Target sequence (Cthe-2314-like HEPN domain-containing protein, from Vibrio): MEYEQDYRLYIERLGVGAKDTVASSVDSYVSYLKSVESYLNIEVNPASLANKSQEIDIVRKLTQLNVVTKKTVSNYRSAMRQYSNMVENLNLERDENYYLSSYELNDQLKSSLFSVLQELQMTEVILIDCILLGYSIIQQRTKGVLDFTFKETDIQRKGLNALGTLYCSLFGDELKRDIKQIADIRNNIAHRYAYEHFSQSMNSEKSLNKAEIVDKTVQLLSDKAKAHSLNSKLLSNLKRAESELDS

Starting minibinder sequence (94 residues): HGEPDYLRVRWIVKALRKPIPENPGKAANALVTYLASLADYRTPEQFKDAFNKISDIAGRWRRGEIDKETGRRELNAVAEELLRIAEKVLRGMQ

Predicted complex (target, then binder):
């Protein structure tokens, strides 16, 4: 358990006027938390036991194991409550990323980058499909009036900005700002993180501290969420346009 | 699962039914995109197996160990496996 010595001092100071606070109670409370760690294979720390909600969840898990009596669970709950009170009173609360190693944080960063790059690639392919369908609808609806033709390979070769311009010419400007934002995100990532050199680029940035790695990961997950939202809207518009072609 | 998830898998199925790109590098990139887009709807082991196959084929083509036609043919076999997975996922959504 983390902060064991601070916890001992905290329990000792509460012993004056508290019900379960004789000198042997301090050792018992520490032992109870170590037993919780052992039964659930967790570490008790300011991220895992900071509040009442986390206490309740741990009690639920202990009860489901059915390896200790209700009285024993009640004793563990008393010790856990004092730990979360210590965390609050000493302002120690931490998130899960605080306890990850630099290797684990870098692995999360690489996974997030891969996920964003694949979502951005999906945006490009969906835009191509939207444009080709839009041109097919124009060709069908103007047959006999215009000799409208197009080459699929000419569309497939275009970059994301050019695809966005063509999409908006066919589907209107509703998503124009979103497409521009996604194109900017792709350009930013392309300048920083070439896909074929992804692991080398991450390793050459080994001077990044843990906070910088977390900040980059959070930004990439935000970028992925924006791309995923745009892709869902594009797929909805594609489905609607497909219905028009079939009619 | 909701309407956005259904539309995504439906689109992947339609994309995988089309011929893959003739260039093995472009085909590999397309298949990795479809595979990653299915990540939430298949087992981690299926992902790892398919990704390793794609990477191996593309790597051998880039090193000149296989020609363009052989690379495309082997990647098409992976595309057929991905199509079966995607179709099974789509049926489970209906």
């Amino acid at each position: 358990m983390e902060y064991e010595q601070d916890y001992r001092l905290y329990i000792e100071r509460l012993g004056v006027g508290a019900k379960d606070t004789v000198a042997s109670s301090v050792d018992s409370y520490v032992s109870y938390l170590k037993s919780v760690e052992s039964y659930l294979n967790i570490e008790v720390n300011p991220a895992s036991l900071a509040n009442k909600s986390q206490e309740i969840d741990i009690v639920r898990k202990l009860t489901q194991l059915n390896v200790v009596t209700k009285k024993t669970v009640s004793n563990y709950r008393s010790a856990m409550r004092q730990y979360s009170n210590m965390v609050e009173n000493l302002n120690l609360e931490r998130d899960e990323n605080y306890y990850l190693s630099s290797y684990e944080l870098n692995d999360q960063l690489k996974s997030s980058l891969f996920s964003v790059l694949q979502e951005l690639q999906m945006t490009e392919v969906i835009l191509i499909d939207c444009i080709l369908l839009g041109y097919s609808i124009i060709q069908q609806r103007t047959k006999g009036v215009l000799d409208f033709t197009f080459k699929e390979t000419d569309i497939q070769r275009k970059g994301l900005n050019a695809l966005g311009t063509l999409y908006c010419s066919l589907f209107g400007d509703e998503l124009k700002r979103d497409i521009k934002q996604i194109a900017d995100i792709r350009n930013n990532i392309a300048h920083r993180y070439a896909y074929e050199h992804f692991s080398q680029s991450m390793n050459s940035e080994k001077s990044l501290n843990k906070a910088e790695i977390v900040d980059k990961t959070v930004q990439l997950l935000s970028d992925k969420a924006k791309a995923h939202s745009l892709n869902s809207k594009l797929l909805s518009n594609l489905k609607r346009a497909e219905s028009e072609l079939d009619s | 699962h909701g309407e956005p998830d259904y539309l995504r898998v439906r689109w992947i199925v339609k994309a995988l039914r089309k011929p893959i790109p003739e260039n093995p590098g472009k085909a590999a990139n397309a298949l990795v995109t479809y595979l990653a887009s299915l990540a939430d709807y298949r087992t981690p082991e299926q992902f790892k197996d398919a990704f390793n196959k794609i990477s191996d084929i593309a790597g051998r083509w880039r090193r000149g160990e296989i020609d363009k036609e052989t690379g495309r043919r082997e990647l098409n076999a992976v595309a057929e496996e991905l199509l079966r997975i995607a179709e099974k996922v789509l049926r489970g959504m209906q």

The site lay on two helical stretches of the target, Phe114 to Asp129 and His228 to Glu242. Its nonpolar residues included Met122, Val125, Ile126 and Leu235, accompanied by the acidic Glu119, Asp129 and Glu242. The starting binder engaged the site through Leu7, Arg8, Arg10, Trp11 and Lys14 of helix 1, Lys18 in a loop, Val32, Thr33 and Ala36 of helix 2, and Phe51 of helix 3.

All structures and binding outcomes were computed predictions of the interface, and none was checked by experiment. Each mutant was compared with the baseline from which it was made, meaning the best design up to that point.

A15R, in helix 1, was predicted to strengthen binding. Alanine had made no stable contact with the target, whereas arginine lay against target Val125 and formed a salt bridge with Asp129. Its long side chain probably suited this spot by offering both a nonpolar stem and a positive tip. The mutation was carried forward.

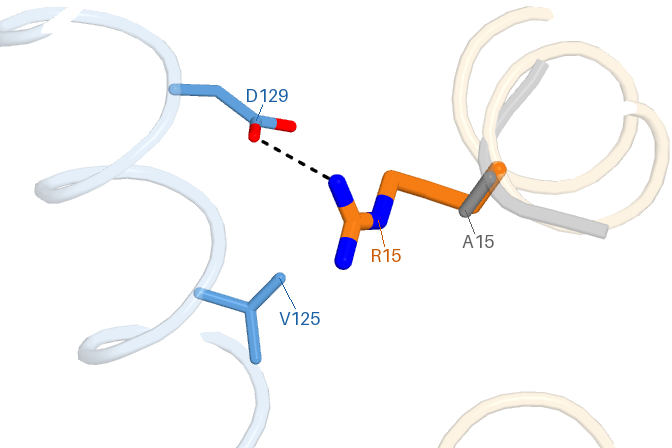
A15R with target Val125 and Asp129, showing the old side chain in gray, the new one in orange and target residues in blue. Here and below, any dashes link polar atoms that lie close in one sampled model; some don't hold up in repeat predictions, and the text doesn't count them.

E3P, at the start of helix 1, was predicted to weaken binding greatly, and the baseline was kept. Glutamate had only grazed target Lys239, and proline made no lasting contact. So small a change in contacts did not explain the result, though altered charge or backbone geometry may have contributed.

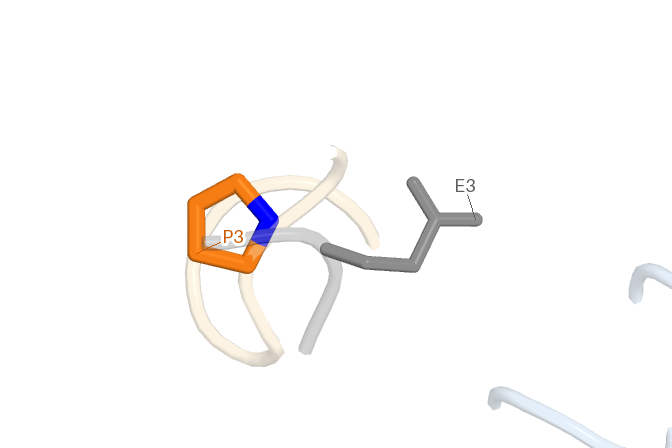
E3P, with the old binder superimposed on the new pose and no target residue near enough to draw.

For W11L, in helix 1, the prediction was weaker binding. Tryptophan had covered target Met122, Val125, Ile126 and Leu235 while hydrogen bonding to Asp129; leucine retained only Ile126 and Leu235. Elsewhere, binder Leu7 and Arg8 lost some packing, while Pro4 and Arg15 gained contacts. Leucine apparently could not replace the broad indole ring and its NH donor, and Trp11 stayed.

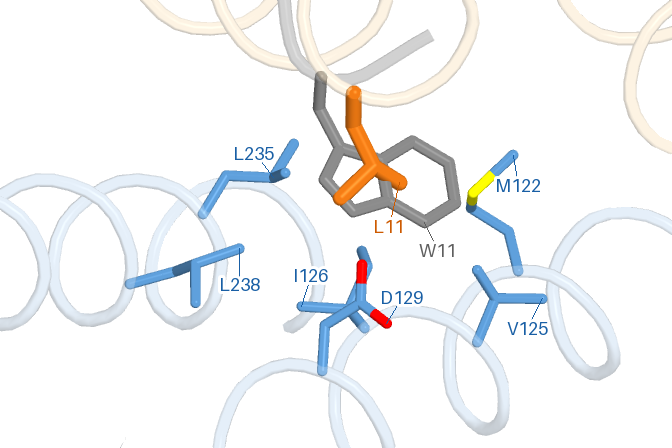
W11L with target Met122, Val125, Ile126, Asp129, Leu235 and Leu238.

T33S, in helix 2, weakened predicted binding and was set aside. Serine preserved both the backbone hydrogen bond and the other hydrogen bond to target Gln118, but no longer rested against Gln121 and Met122. Since the two residues differ by a methyl group, that small nonpolar surface appeared to matter.

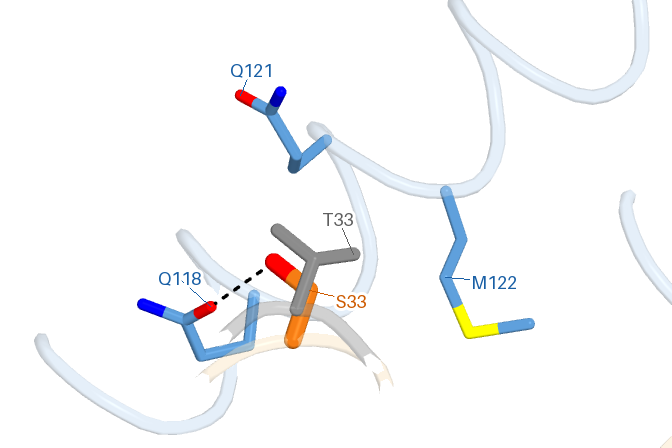
T33S with target Gln118, Gln121 and Met122.

With A36Y, in helix 2, binding was predicted to strengthen. Alanine had reached only target Gln118, while tyrosine extended across Phe114 and Ser115 as well. Binder Val32 also gained contact with target Gln118, although binder Arg8 lost its packing against target His228. The ring probably covered surface that alanine had left exposed. A36Y joined A15R in the baseline.

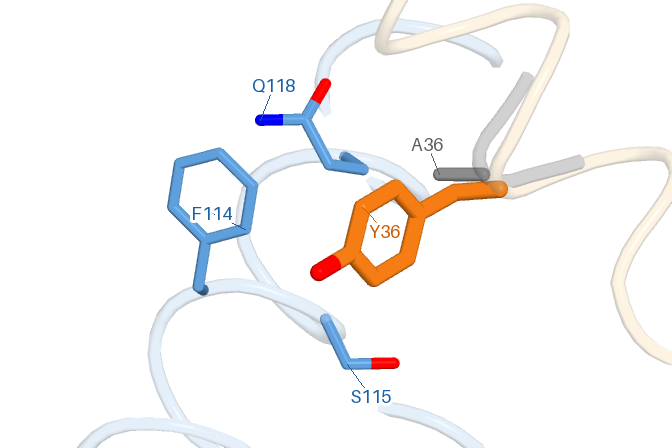
A36Y with target Phe114, Ser115 and Gln118.

R8W, in helix 1, was predicted to weaken binding severely and was not retained. Arginine had formed a salt bridge with target Glu119 and lain against Met122 and Leu235. The mutant could not be placed reliably on the target, so its contacts were unknown. Loss of the charge pair was a plausible cause.

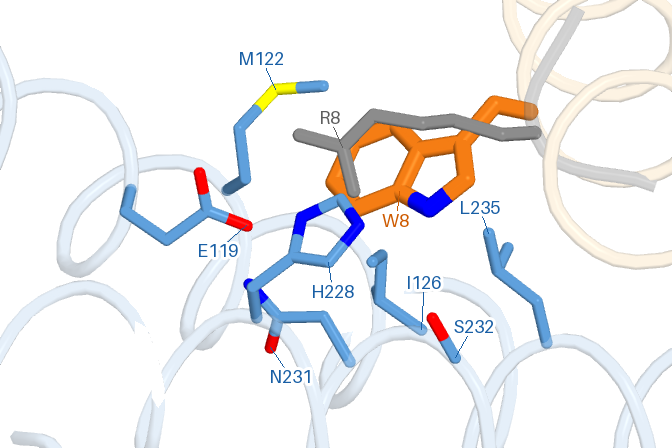
R8W with target residues including Glu119, Met122, His228 and Leu235.

W11M weakened predicted binding by a large margin, leaving the baseline unchanged. Methionine touched the same nonpolar target residues as tryptophan but made no hydrogen bond to Asp129. Binder Leu7 lost target Ser236 and binder Arg8 lost target Met122, while Pro4 and Arg15 again gained contacts. Both replacements thus pointed to a need for the rigid, hydrogen-bonding indole, although the contacts did not explain why methionine fared worse than leucine.

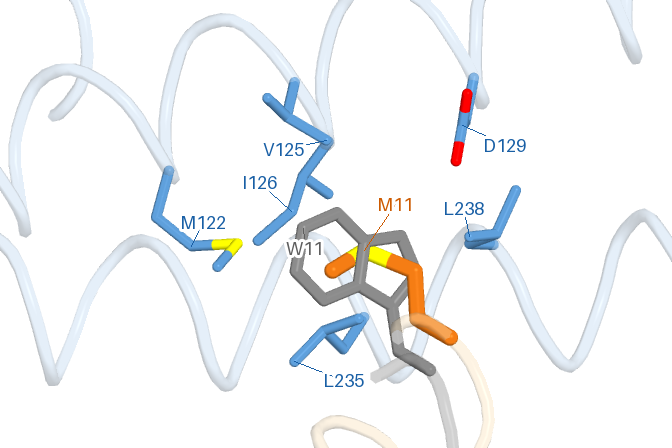
W11M with target Met122, Val125, Ile126, Asp129, Leu235 and Leu238.

Stronger binding was predicted for A30L, in helix 2. Alanine had had no consistent partner, and leucine only brushed target Gln121 and Val125, while binder Arg8 regained its packing against target His228. Extra nonpolar cover at the rim or a subtle shift in seating may have helped, but such light contacts left the cause uncertain. The baseline now also included A30L.

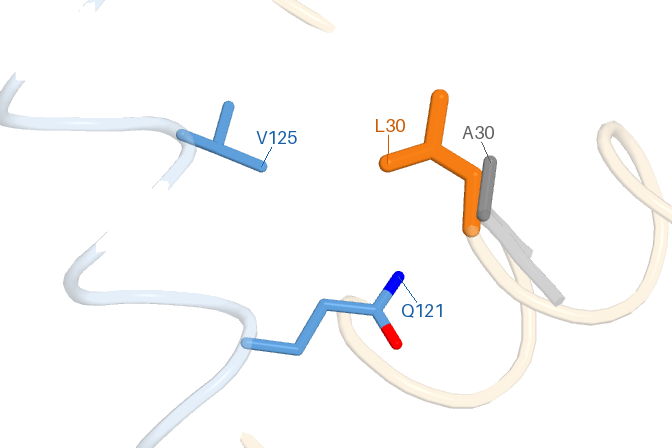
A30L with target Gln121 and Val125.

T33Q was predicted to weaken binding sharply and was dropped. Glutamine still lay against target Gln121 and Met122, but the hydrogen bond to Gln118 disappeared. Binder Arg15, Val32 and Tyr36 also lost packing against target Val125, Gln118 and Ser115, respectively. The longer side chain seemed to disturb a close fit well beyond its own position.

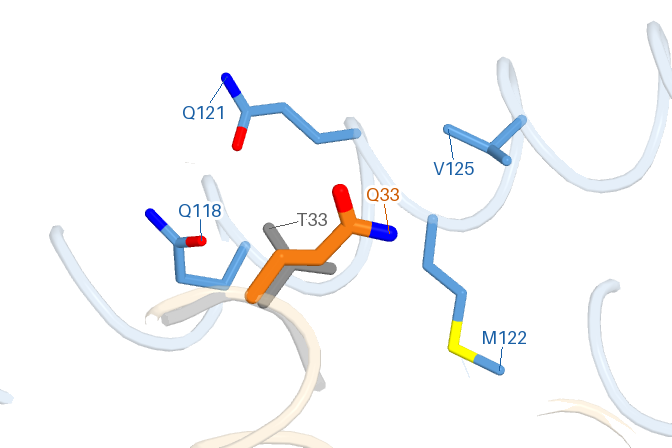
T33Q with target Gln118, Gln121, Met122 and Val125.

For R8G, predicted binding was much weaker, and arginine was kept. In this baseline, binder Arg8 paired with target Glu119, leaned on Met122 and His228, and hydrogen bonded to His228. No dependable binding geometry emerged for the mutant. Glycine has no side chain to supply those interactions and may also have loosened the helix.

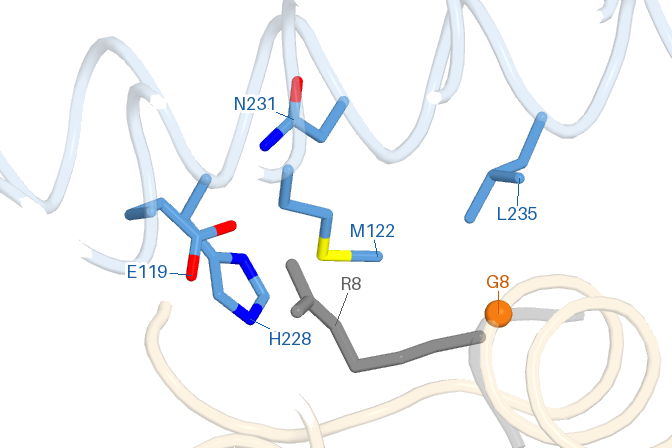
R8G superimposed on the earlier design's pose, with target residues including Glu119, Met122 and His228.

T33Y greatly weakened binding in the prediction and was not carried forward. Tyrosine contacted target Gln118, Glu119 and Met122, exchanging the hydrogen bond to Gln118 for one to Glu119 and giving up Gln121. Binder Arg8, Val32 and Tyr36 each lost some packing. Together with serine and glutamine, this suggested that the position needed threonine's combination of compact size, hydroxyl and methyl.

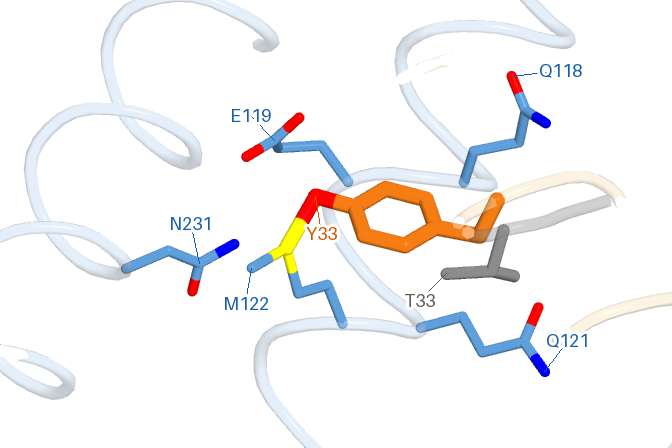
T33Y with target Gln118, Glu119, Gln121, Met122 and Asn231.

R8P was predicted to weaken binding drastically, so the baseline stood. The mutant's placement was too uncertain to assign contacts. Proline could not reproduce arginine's bonds to target Glu119 and His228, and its lack of a backbone NH may additionally have disrupted helix 1.

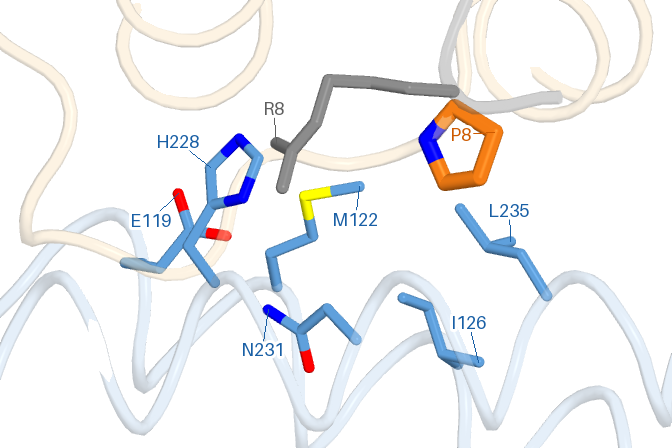
R8P superimposed on the earlier design's pose, with target residues including Glu119, Met122, Ile126 and His228.

Much weaker binding was predicted for R8A, which was likewise discarded. Again, no trustworthy arrangement of the complex was obtained. Because alanine is small and favors helices, neither crowding nor helix disruption was a likely common cause at this position. The simpler inference was that binding depended on arginine's interactions, notably the salt bridge with target Glu119.

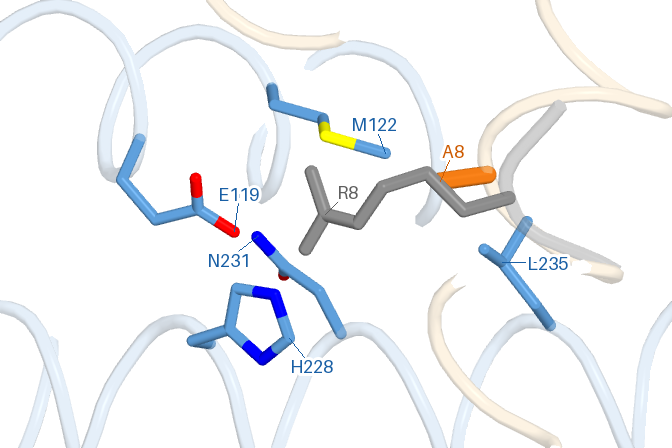
R8A superimposed on the earlier design's pose, with target residues including Glu119, Met122 and His228.

V32Y, in helix 2, was predicted to strengthen binding and entered the baseline. Valine had touched target Phe114 and Gln118, whereas tyrosine contacted Phe114 alone. The benefit may have come from a better fit between aromatic side chains, as the position gained no new partner.

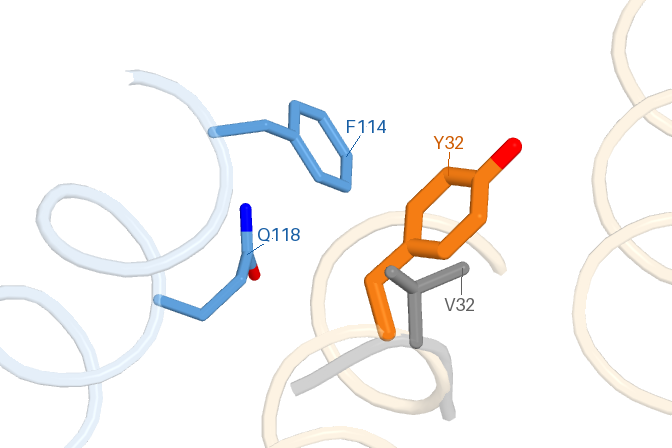
V32Y with target Phe114 and Gln118.

R8N weakened predicted binding markedly and was not adopted. The mutant had no well-defined position on the target. Asparagine can form hydrogen bonds, but it is neutral and was probably too short to span target Glu119 and His228 as arginine had. Polarity alone therefore appeared insufficient.

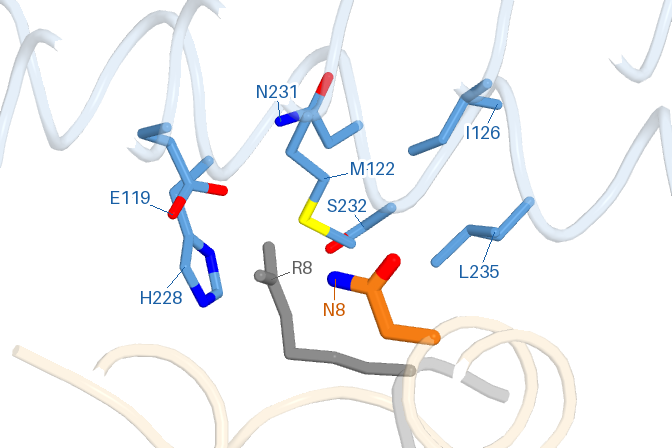
R8N with target residues including Glu119, Met122, His228 and Asn231.

G2S, in the N-terminal loop, left predicted binding essentially unchanged. Neither glycine nor serine made persistent contact with the target, consistent with a position outside the interface. The baseline kept glycine.

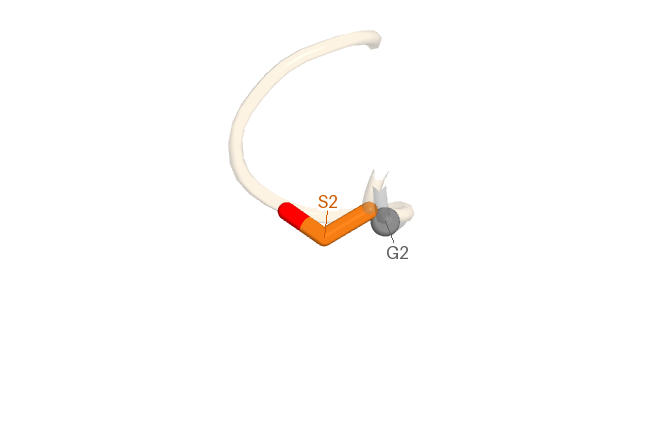
G2S, with no target residue near enough to draw.

The best design overall combined A15R, A30L, V32Y and A36Y. Its interface was modelled with confidence, and it was predicted to bind far more strongly than the starting design.

Final minibinder sequence: HGEPDYLRVRWIVKRLRKPIPENPGKAANLLYTYLYSLADYRTPEQFKDAFNKISDIAGRWRRGEIDKETGRRELNAVAEELLRIAEKVLRGMQ

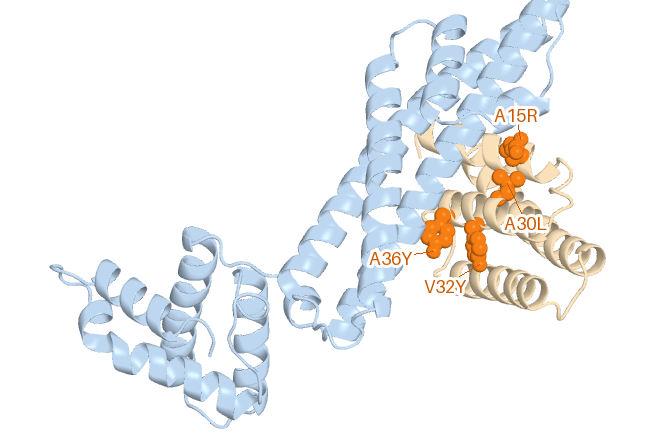
The final complex, with the target in pale blue, the binder in pale orange and side chains that differ from the start as orange spheres.

Taken together, the predictions favored a binder that covered the target's nonpolar patch while pairing with the acidic residues around it. On binder helix 1, this meant arginine at position 8 for target Glu119 and His228, tryptophan at 11 for the patch and Asp129, and arginine at 15 for Val125 and Asp129. Binder Leu7 lay against target Leu235, Ser236 and Lys239, and binder Arg10 and Lys14 formed salt bridges with target Glu242, although these positions were not varied.

On helix 2, the predictions favored a compact threonine at 33, which in the final model hydrogen bonded to target Gln118 and Gln121 and rested against Met122. Larger residues were preferred around it: leucine at 30 on the rim, and tyrosines at 32 and 36, which joined binder Phe51 around target Phe114. They disfavored proline at 3, every tested replacement of Arg8, leucine or methionine in place of Trp11, and either trimming or enlarging Thr33.